Side-chain replacements in an antibody Fv modeled against a plant chitinase

The target is a chitinase from Mesangiospermae, possibly just one domain of it: MTVQPPKPSSHAVITGQWEPSTTDRAAGRVPGFGVITNIVNGGIECGHGHDNCVADRIGFYKRYCNIFGIGYGGNLDCYKQSPFA

The starting antibody Fv is: VH: QVQLQESGPGLVKPSETLSLTCAVSGYSISSGIFWGWIRQPPGKGLEWIGSIFLSIPPDYNPSLKSRVTISVDTSKNQFSLKLSSVTAADTAVYYCAGRRLFIAGIHNWGQGTLVTVSS VL: QSVLTQPPSVSAAPGQKVTISCSGSSSNIGFGYVSWYQQLPGTAPKLLIYDNNKRSSGIPDRFSGSKSGTSATLGITGLQTGDEADYYCGTIDDSLGDVFGGGTKLEIK

In silico complex, binder last:
Amino acid sequence: MTVQPPKPSSHAVITGQWEPSTTDRAAGRVPGFGVITNIVNGGIECGHGHDNCVADRIGFYKRYCNIFGIGYGGNLDCYKQSPFA
Amino acid sequence: QVQLQESGPGLVKPSETLSLTCAVSGYSISSGIFWGWIRQPPGKGLEWIGSIFLSIPPDYNPSLKSRVTISVDTSKNQFSLKLSSVTAADTAVYYCAGRRLFIAGIHNWGQGTLVTVSS
Amino acid sequence: QSVLTQPPSVSAAPGQKVTISCSGSSSNIGFGYVSWYQQLPGTAPKLLIYDNNKRSSGIPDRFSGSKSGTSATLGITGLQTGDEADYYCGTIDDSLGDVFGGGTKLEIK
């Protein structure tokens, strides 16, 4: 049985403080807005390729970033991320 | 280049509220930086108090959460700390700080201000 | 009280090398990226290392960081008298938020 790594808080991810484990990286779970979607609703939205709800979340996120004058970074989707256990 | 400057009373009486303001210059407080507070009792180590990002509810050190409020005033480009019911144990140098979105580490520090809790 | 454990002090001669350890647990060092801070006497802390091993802007390459399991190490080579300072490790704990080590005083003798 593969031991699953703990699910980080959205705060740990967005502050850049969460370091993905080797299991997380193999599962495609890397720092960025995409893994925040996985934390919030990964079981429904992540890991099955393009997902319209994921795309909508990215659209909202980019809009907020533009309003606040901040860059949105990479790794924006979770299309190929395995959901957190 | 971001500059942070703490201000507020250097002396606070026990049981009262410690109140500090951090003025942010060279950058908008609404930008992609987490604004926060860290303290250091004299001769001791660093303790994170909490941080705030945009209008999202602040995240606080669990040990202080019941006494701490961090807020932002975008019109003044400032953020603030209130720590209620202080005791001598709250005597420390208080630093305001900034952390970037998705980049670990605290990249920006104020110079610090000593707050003494004494009768 | 420190969640992360550092030696209270280390010392070495100018030109030599030191390492400063930082021990934690799977809930902090094993969970989040480690940062290192230098605090010169009478000044605010300054970020040296972030993301375990990346130098902050303007930090010379004689400063290095590494992490293995639940422990992290700051390395300083070519020691100079200006390196005399307190050094802190920091990371995120999955339940406590940001946590720091107790600090290590580096003495240059």

The site centers on a helical stretch of the target, His11 to Thr15, and the following loop, Gly16 to Glu19. The heavy chain covers the helix and a hydrophobic patch at target Phe68 and Ile70, while the light chain runs along the loop. Numbering is sequential along each chain and follows no antibody scheme. Every structure and binding outcome here is computed rather than measured. Each mutant is built on and compared with the best design so far, the incumbent.

Once light-chain p.Phe31Leu and p.Asp51Ala are introduced, the predicted interaction stays about the same. In CDR-L1, leucine keeps the backbone hydrogen bond to target Glu19 but gives up the ring's packing against Pro6, Pro8, Ala12 and Trp18. Light-chain Asp51 only grazes target Gly16, and alanine makes no lasting contact. Neither original side chain seems essential, but the incumbent stays.

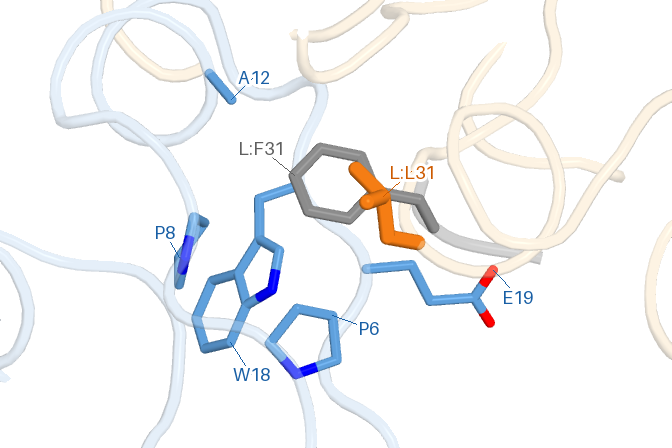
Light-chain p.Phe31Leu, with the old side chain gray, the new one orange, and target Pro6, Pro8, Ala12, Trp18 and Glu19 blue. The close-ups each come from a single predicted structure, whose polar contacts are dashed; the discussion ignores those that don't recur across predictions.

When heavy-chain p.Phe34Tyr and light-chain p.Ile92Ser are modeled, the complex is greatly destabilized. The phenylalanine rests against target His11, Ile14 and Thr15, and the isoleucine against Ala12 and Gln17, whereas the mutant cannot be placed reliably. Burying a new hydroxyl or losing nonpolar surface in CDR-L3 could each be responsible.

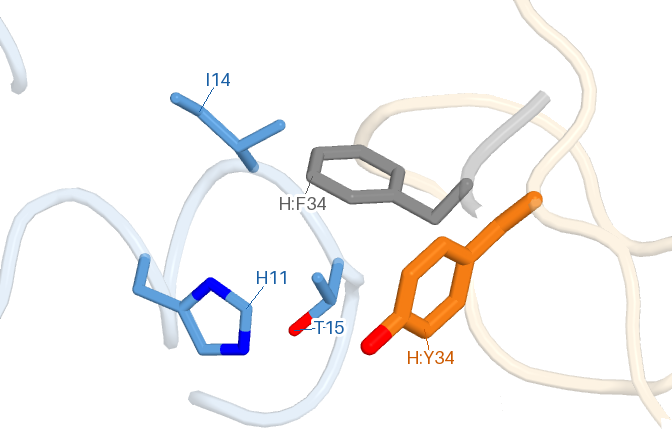
Heavy-chain p.Phe34Tyr beside target His11, Ile14 and Thr15.

In silico, the affinity of the light-chain p.Phe31Ser and p.Tyr33Phe mutant declines sharply. Both original rings touch target Trp18, and light-chain Tyr33 also lies along Gln17 and Glu19, pairing its backbone with Gln17. No dependable pose emerges. Since leucine is tolerated at light-chain 31, serine may be too small or polar there, or the tyrosine hydroxyl may matter.

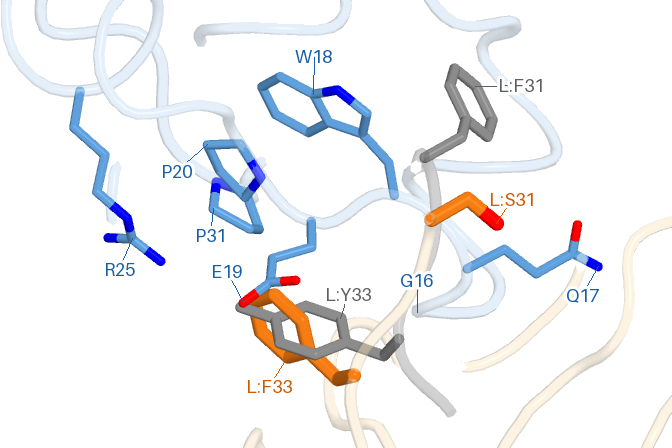
Light-chain p.Tyr33Phe and p.Phe31Ser with target Gly16 to Pro20, Arg25 and Pro31.

With heavy-chain p.Phe34Met and light-chain p.Gly32Phe introduced, predicted affinity falls steeply. Flexible methionine replaces the ring lying on the target helix, and a bulky ring replaces a glycine that skims target Gln17, Trp18 and Glu19. Crowding at that loop is plausible, but the mutant's geometry is uncertain and the two effects cannot be separated.

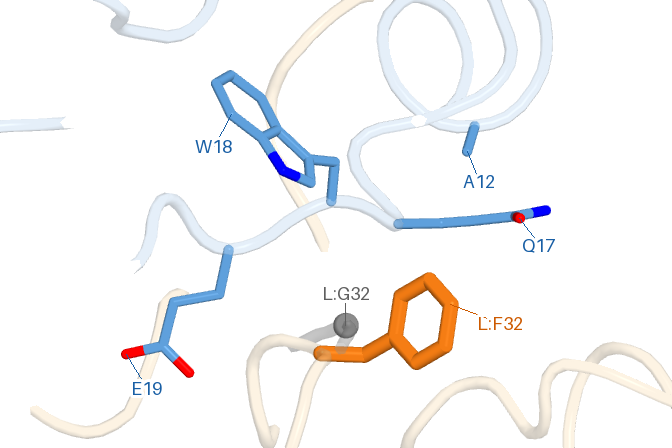
Light-chain p.Gly32Phe near target Ala12, Gln17, Trp18 and Glu19.

The modeled interaction between the target and the heavy-chain p.Ser31Gly and p.Ala104Val mutant suffers badly. The serine only brushes target Phe68 and Ile70, and the alanine Thr15 to Gln17. Such light contacts do not explain the loss, and the mutant has no trustworthy pose. Glycine might loosen CDR-H1, or branched valine might crowd CDR-H3.

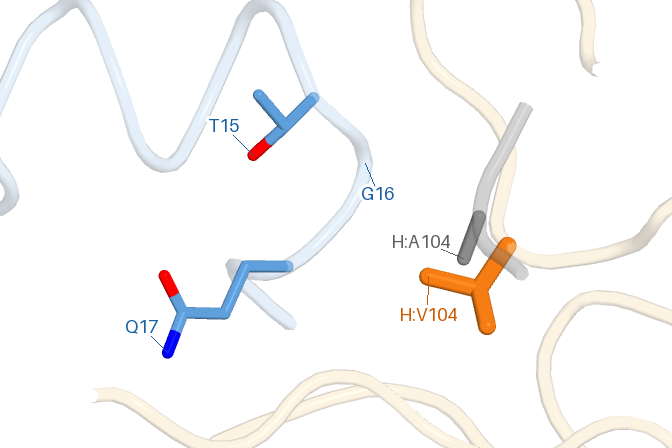
Heavy-chain p.Ala104Val next to target Thr15, Gly16 and Gln17.

Were the binder to take on light-chain p.Gly32Arg and p.Tyr33Ile, the expected result would be a loss of binding. Both positions face target Gln17 to Glu19, where a long charged side chain replaces glycine and a branched one replaces the flat ring. The new arrangement is unresolved, though either change could disturb the backbone pairing with this loop. The starting design remains the incumbent.

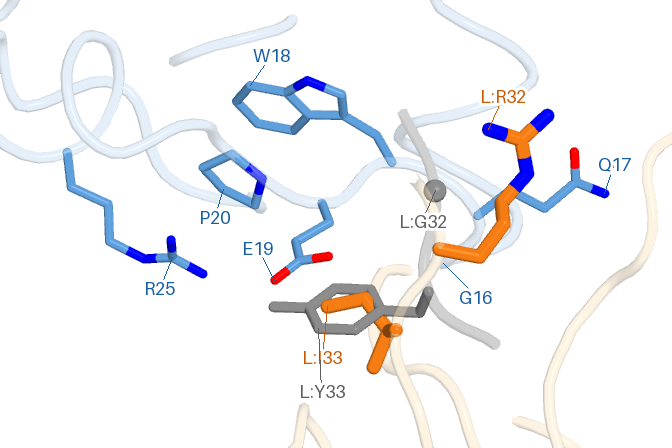
Light-chain p.Tyr33Ile and p.Gly32Arg with target Gly16 to Pro20 and Arg25.

Once heavy-chain p.Ser51Gly is introduced, the predicted interaction strengthens greatly, and this mutant becomes the incumbent. The CDR-H2 serine hardly reaches target His11, and glycine has no steady contact of its own. However, light-chain Asp98 gains a hydrogen bond to His11, which suggests that the histidine settles more favorably between the chains. The gain comes despite lost packing of heavy-chain Phe34 on target Ile14, heavy-chain Arg99 on Gln17 and light-chain Phe31 on Ala12.

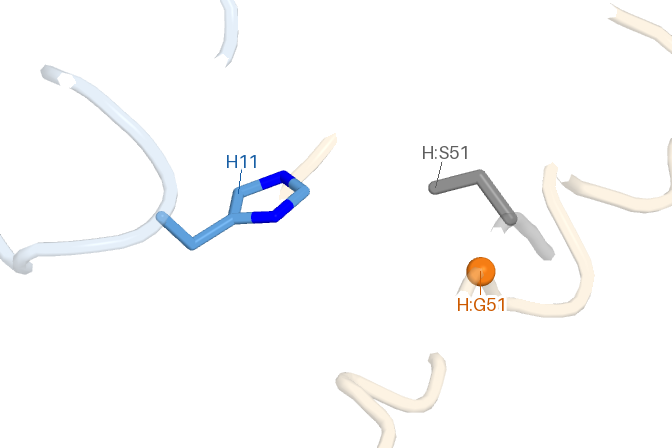
Heavy-chain p.Ser51Gly beside target His11.

When heavy-chain p.Arg99Asn and p.Ile103Thr are modeled, the complex is destabilized. In the incumbent, this CDR-H3 arginine leans on target Thr15 and hydrogen-bonds to Gln17, and the shorter asparagine does neither. Threonine, like the isoleucine before it, only grazes the target around Thr15 and Gly16. Losing the arginine's reach seems the likelier cost, even though light-chain Tyr33 picks up packing on target Gln17.

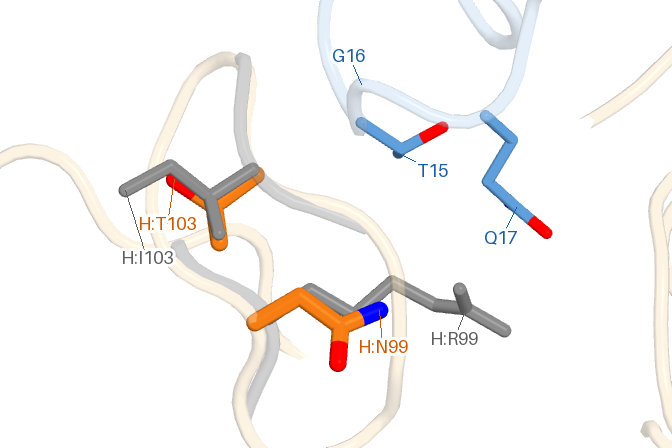
Heavy-chain p.Ile103Thr and p.Arg99Asn with target Thr15, Gly16 and Gln17.

In silico, the heavy-chain p.Ser55Asp mutant's affinity declines relative to the incumbent. A faint contact between CDR-H2 and target Tyr64 becomes a hydrogen bond, so the contacts alone do not account for the result. Partly stripping water from a carboxylate may cost more than the bond returns.

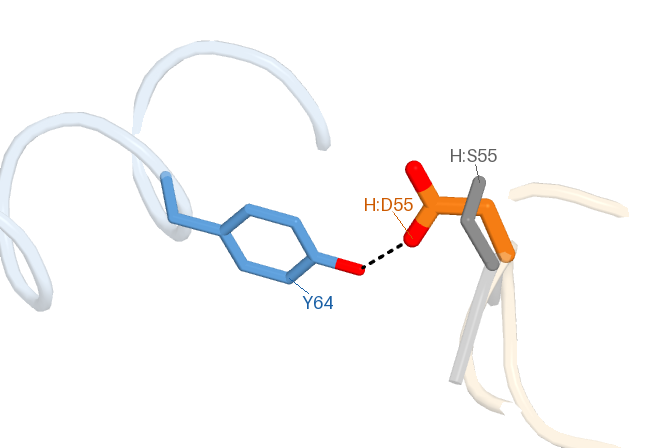
Heavy-chain p.Ser55Asp beside target Tyr64.

With light-chain p.Phe31Trp and p.Asp51Thr introduced, computed affinity holds about steady, and the incumbent is kept. Tryptophan retains the contact with target Trp18 and the backbone bond to Glu19, trading Pro6 and Pro8 for Ala12. Threonine loses the faint contact with target Gly16. Elsewhere, target Gln17 gains packing from light-chain Tyr33 and loses its hydrogen bond to heavy-chain Arg99. Light-chain 31 appears to accept various large nonpolar side chains.

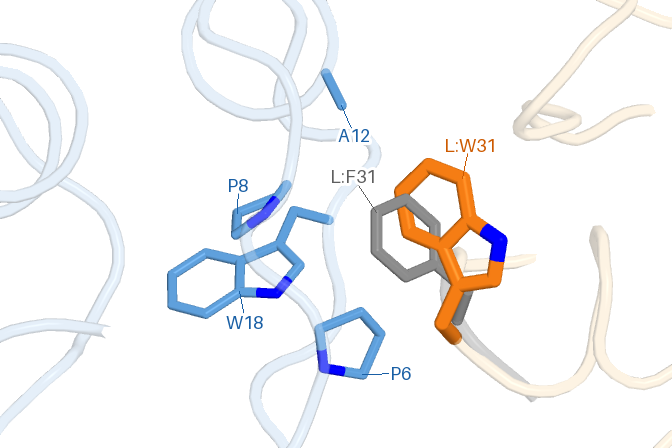
Light-chain p.Phe31Trp among target Pro6, Pro8, Ala12 and Trp18.

The predicted interaction between the target and the mutant carrying heavy-chain p.Leu101Glu and light-chain p.Tyr33Leu suffers severely. The binder shifts position. Glutamate hydrogen-bonds to target Ser10 instead of skirting Ile14, Tyr61 and Ile70, and the new leucine meets target Asp56, Arg57 and Phe60 instead of the Gln17 loop. Heavy-chain Phe102 loses its packing on target Val13 and its backbone bond to Ile14, and heavy-chain Ser30 leaves Phe68. A charge beside a hydrophobic patch, the missing tyrosine, or both could drive the move.

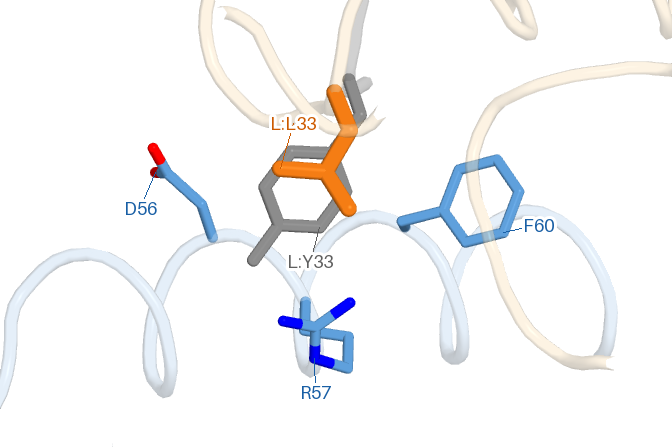
Light-chain p.Tyr33Leu with target Asp56, Arg57 and Phe60, the old binder laid onto the new pose.

Were the binder to take on heavy-chain p.Ser30Leu and p.Phe34Ile, the predicted result would be improved binding, so both are carried forward. In CDR-H1, leucine meets target Phe68 as serine does, but offers the ring more nonpolar surface. Isoleucine keeps target Thr15 and exchanges His11 for Ile14, a natural aliphatic partner. Either replacement could supply the gain, which survives the loss of heavy-chain Arg99's hydrogen bond to target Gln17 and heavy-chain Phe102's contact with Ile36.

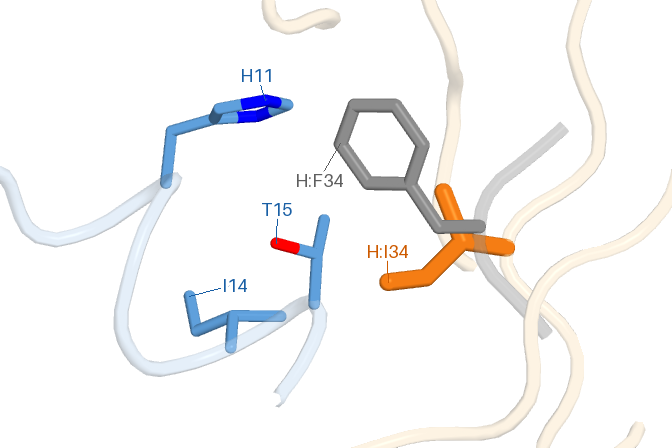
Heavy-chain p.Phe34Ile beside target His11, Ile14 and Thr15.

Once heavy-chain p.Gly32Ile and p.Phe102Thr are introduced, the modeled interaction weakens drastically. The glycine only skims target Ile70, but the CDR-H3 phenylalanine nestles against target Val13, Ile14 and Gly32 and pairs its backbone with Ile14. The mutant finds no convincing pose. Threonine probably cannot fill the ring's space, though added bulk in CDR-H1 may contribute.

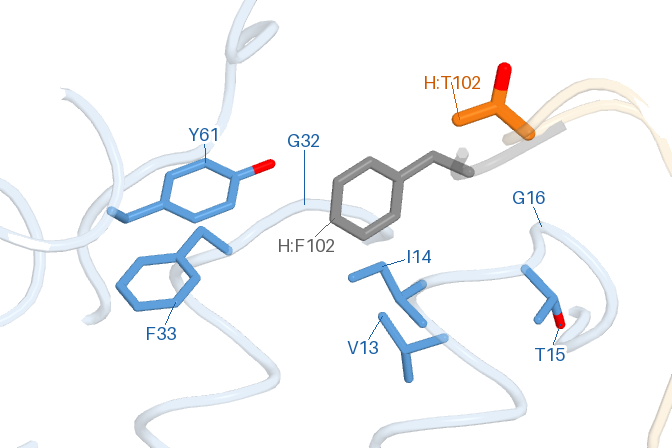
Heavy-chain p.Phe102Thr with target Val13 to Gly16, Gly32, Phe33 and Tyr61.

When heavy-chain p.Phe102Ser and light-chain p.Tyr33Asp are modeled, the complex is strongly destabilized. One ring is removed from target Val13 and Ile14, and another from Trp18 and Glu19, along with the tyrosine's hydrogen bond to target Arg25 in this incumbent. The new contacts are uncertain, but small polar groups are unlikely to replace that packing, and aspartate may be repelled by target Glu19.

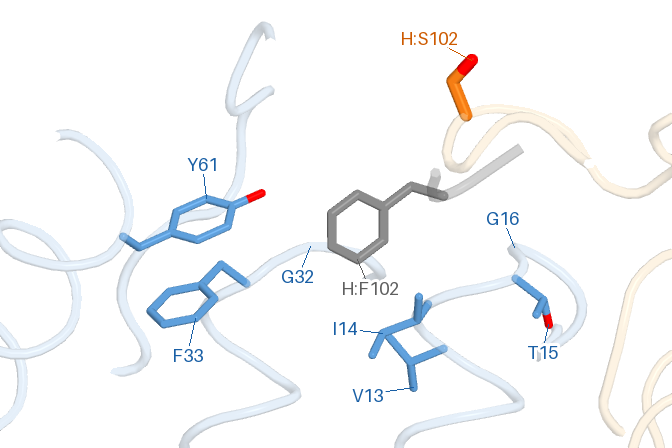
Heavy-chain p.Phe102Ser laid onto the earlier design's pose, with target Val13 to Gly16, Gly32, Phe33 and Tyr61.

In silico, the heavy-chain p.Phe53Ser and p.Phe102Glu mutant's affinity drops far below the incumbent's. Serine removes a CDR-H2 ring that rests on target Ile70, and glutamate would bring charge to the nonpolar surface at Val13 and Ile14. No reliable placement results. Every mutant lacking heavy-chain Phe102 fares poorly, which implicates that ring, although each carries a second replacement.

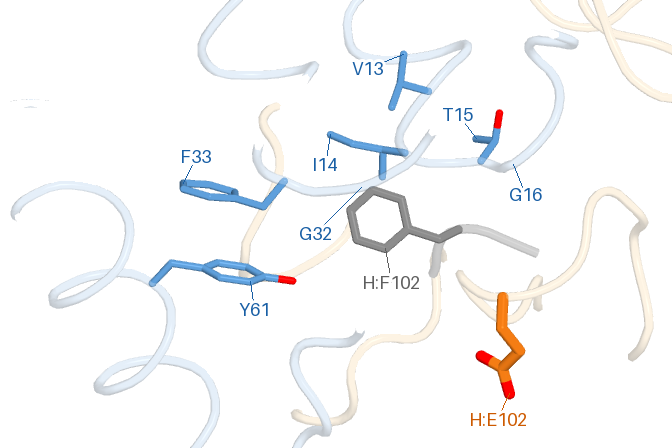
Heavy-chain p.Phe102Glu laid onto the earlier design's pose, with target Val13 to Gly16, Gly32, Phe33 and Tyr61.

With light-chain p.Thr91His introduced, predicted affinity falls sharply. This CDR-L3 threonine makes only glancing contact with target Gln17, too little to explain why the mutant has no settled pose. The larger imidazole may disrupt the packing that positions the neighboring binder loops.

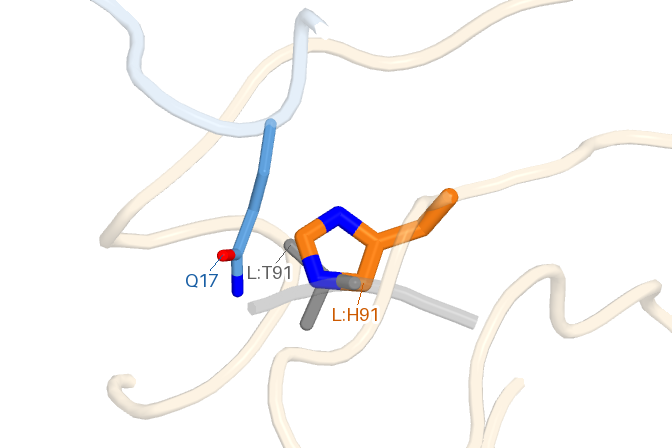
Light-chain p.Thr91His near target Gln17.

The computed interaction between the target and the light-chain p.Gly32Val mutant suffers heavily. Glycine lightly touches target Gln17 and Glu19, and with valine the complex cannot be placed with confidence. This single replacement agrees with the paired phenylalanine and arginine mutants. Between two residues whose backbones bond to the target, CDR-L1 probably needs glycine's small size or its unusual backbone angles.

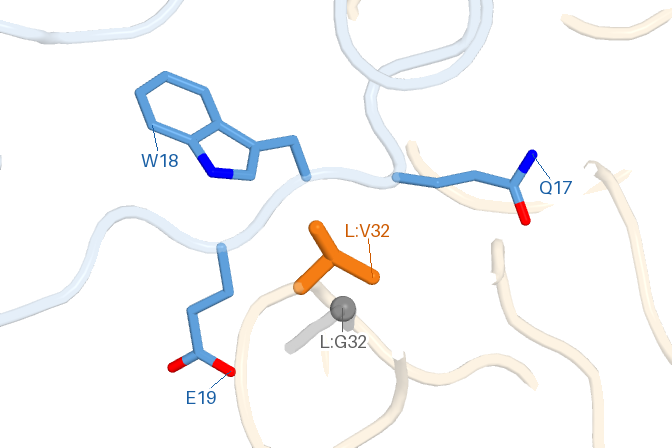
Light-chain p.Gly32Val laid onto the earlier design's pose, with target Gln17, Trp18 and Glu19.

Were the binder to take on heavy-chain p.Gly51Asp and p.Arg100Gln, the expected result would be better binding, and this mutant becomes the incumbent. Where glycine has no steady contact, aspartate both touches and hydrogen-bonds to target His11. Heavy-chain Asp59 gives up its own bond to that histidine, and heavy-chain Leu54 loses contact with target Tyr64. Glutamine grazes target Ile14, where arginine grazes Ile14 and Thr15. The aspartate is the more visible explanation, though it is not tested alone. It also suggests that glycine's advantage over serine has more to do with accommodating His11 than with smallness itself.

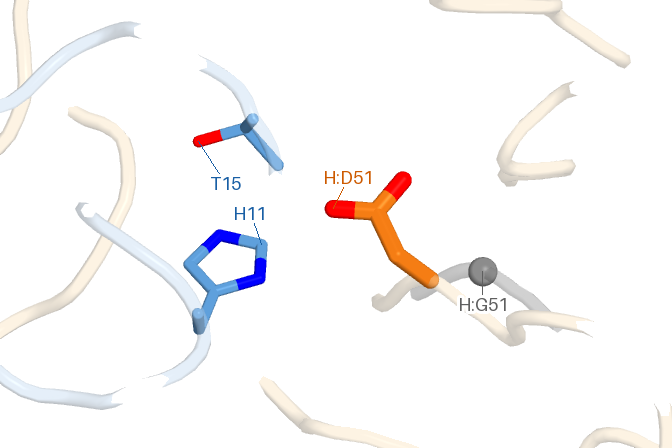
Heavy-chain p.Gly51Asp beside target His11 and Thr15.

The best design overall carries heavy-chain p.Ser30Leu, p.Phe34Ile, p.Ser51Asp (by way of glycine) and p.Arg100Gln, with the light chain unchanged. Its interface is modeled with confidence, and it is predicted to bind far better than the start.

Its sequence is: VH: QVQLQESGPGLVKPSETLSLTCAVSGYSILSGIIWGWIRQPPGKGLEWIGDIFLSIPPDYNPSLKSRVTISVDTSKNQFSLKLSSVTAADTAVYYCAGRQLFIAGIHNWGQGTLVTVSS VL: QSVLTQPPSVSAAPGQKVTISCSGSSSNIGFGYVSWYQQLPGTAPKLLIYDNNKRSSGIPDRFSGSKSGTSATLGITGLQTGDEADYYCGTIDDSLGDVFGGGTKLEIK

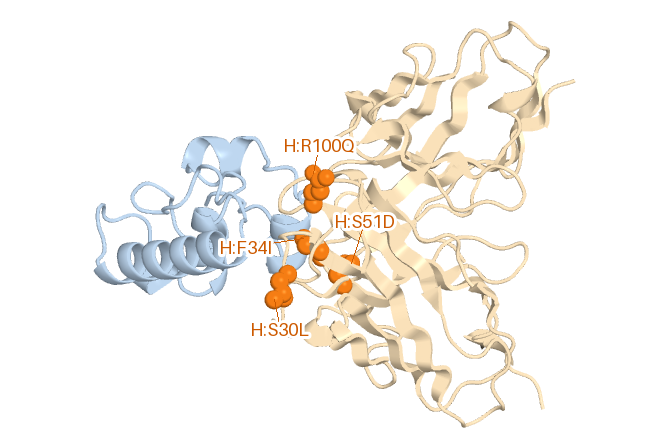
The whole final complex, with the target pale blue, the binder pale orange and side chains that differ from the start as orange spheres.

On this target, the predictions favor acidic hydrogen-bond partners for His11, flanked by nonpolar packing. Heavy-chain Asp51 and light-chain Asp98 bond to that histidine, while heavy-chain Trp48 and Asp59 lie against it. The rest of the helix appears to want an aromatic ring at heavy-chain 102, aliphatic side chains at heavy-chain 34 and 101, and the long reach of heavy-chain Arg99. Leucines at heavy-chain 30 and 54 cover target Phe68.

Along the target's Gln17 to Glu19 loop, the models favor preserving the backbone pairing, with a large nonpolar residue at light-chain 31, glycine at 32 and tyrosine at 33. Light-chain Ile92 and Asp98 hold target Gln17, while light-chain Asn52 and Lys67 give Glu19 a hydrogen bond and a salt bridge.

The clearest things to avoid, because single replacements show them, are added bulk at light-chain 32, histidine at light-chain 91 and aspartate at heavy-chain 55. Paired replacements also argue against polar or charged residues at heavy-chain 101 and 102, and against giving up light-chain Tyr33. In these predictions, a position that hardly touches the target is not necessarily free to change, and an extra hydrogen bond does not guarantee a gain.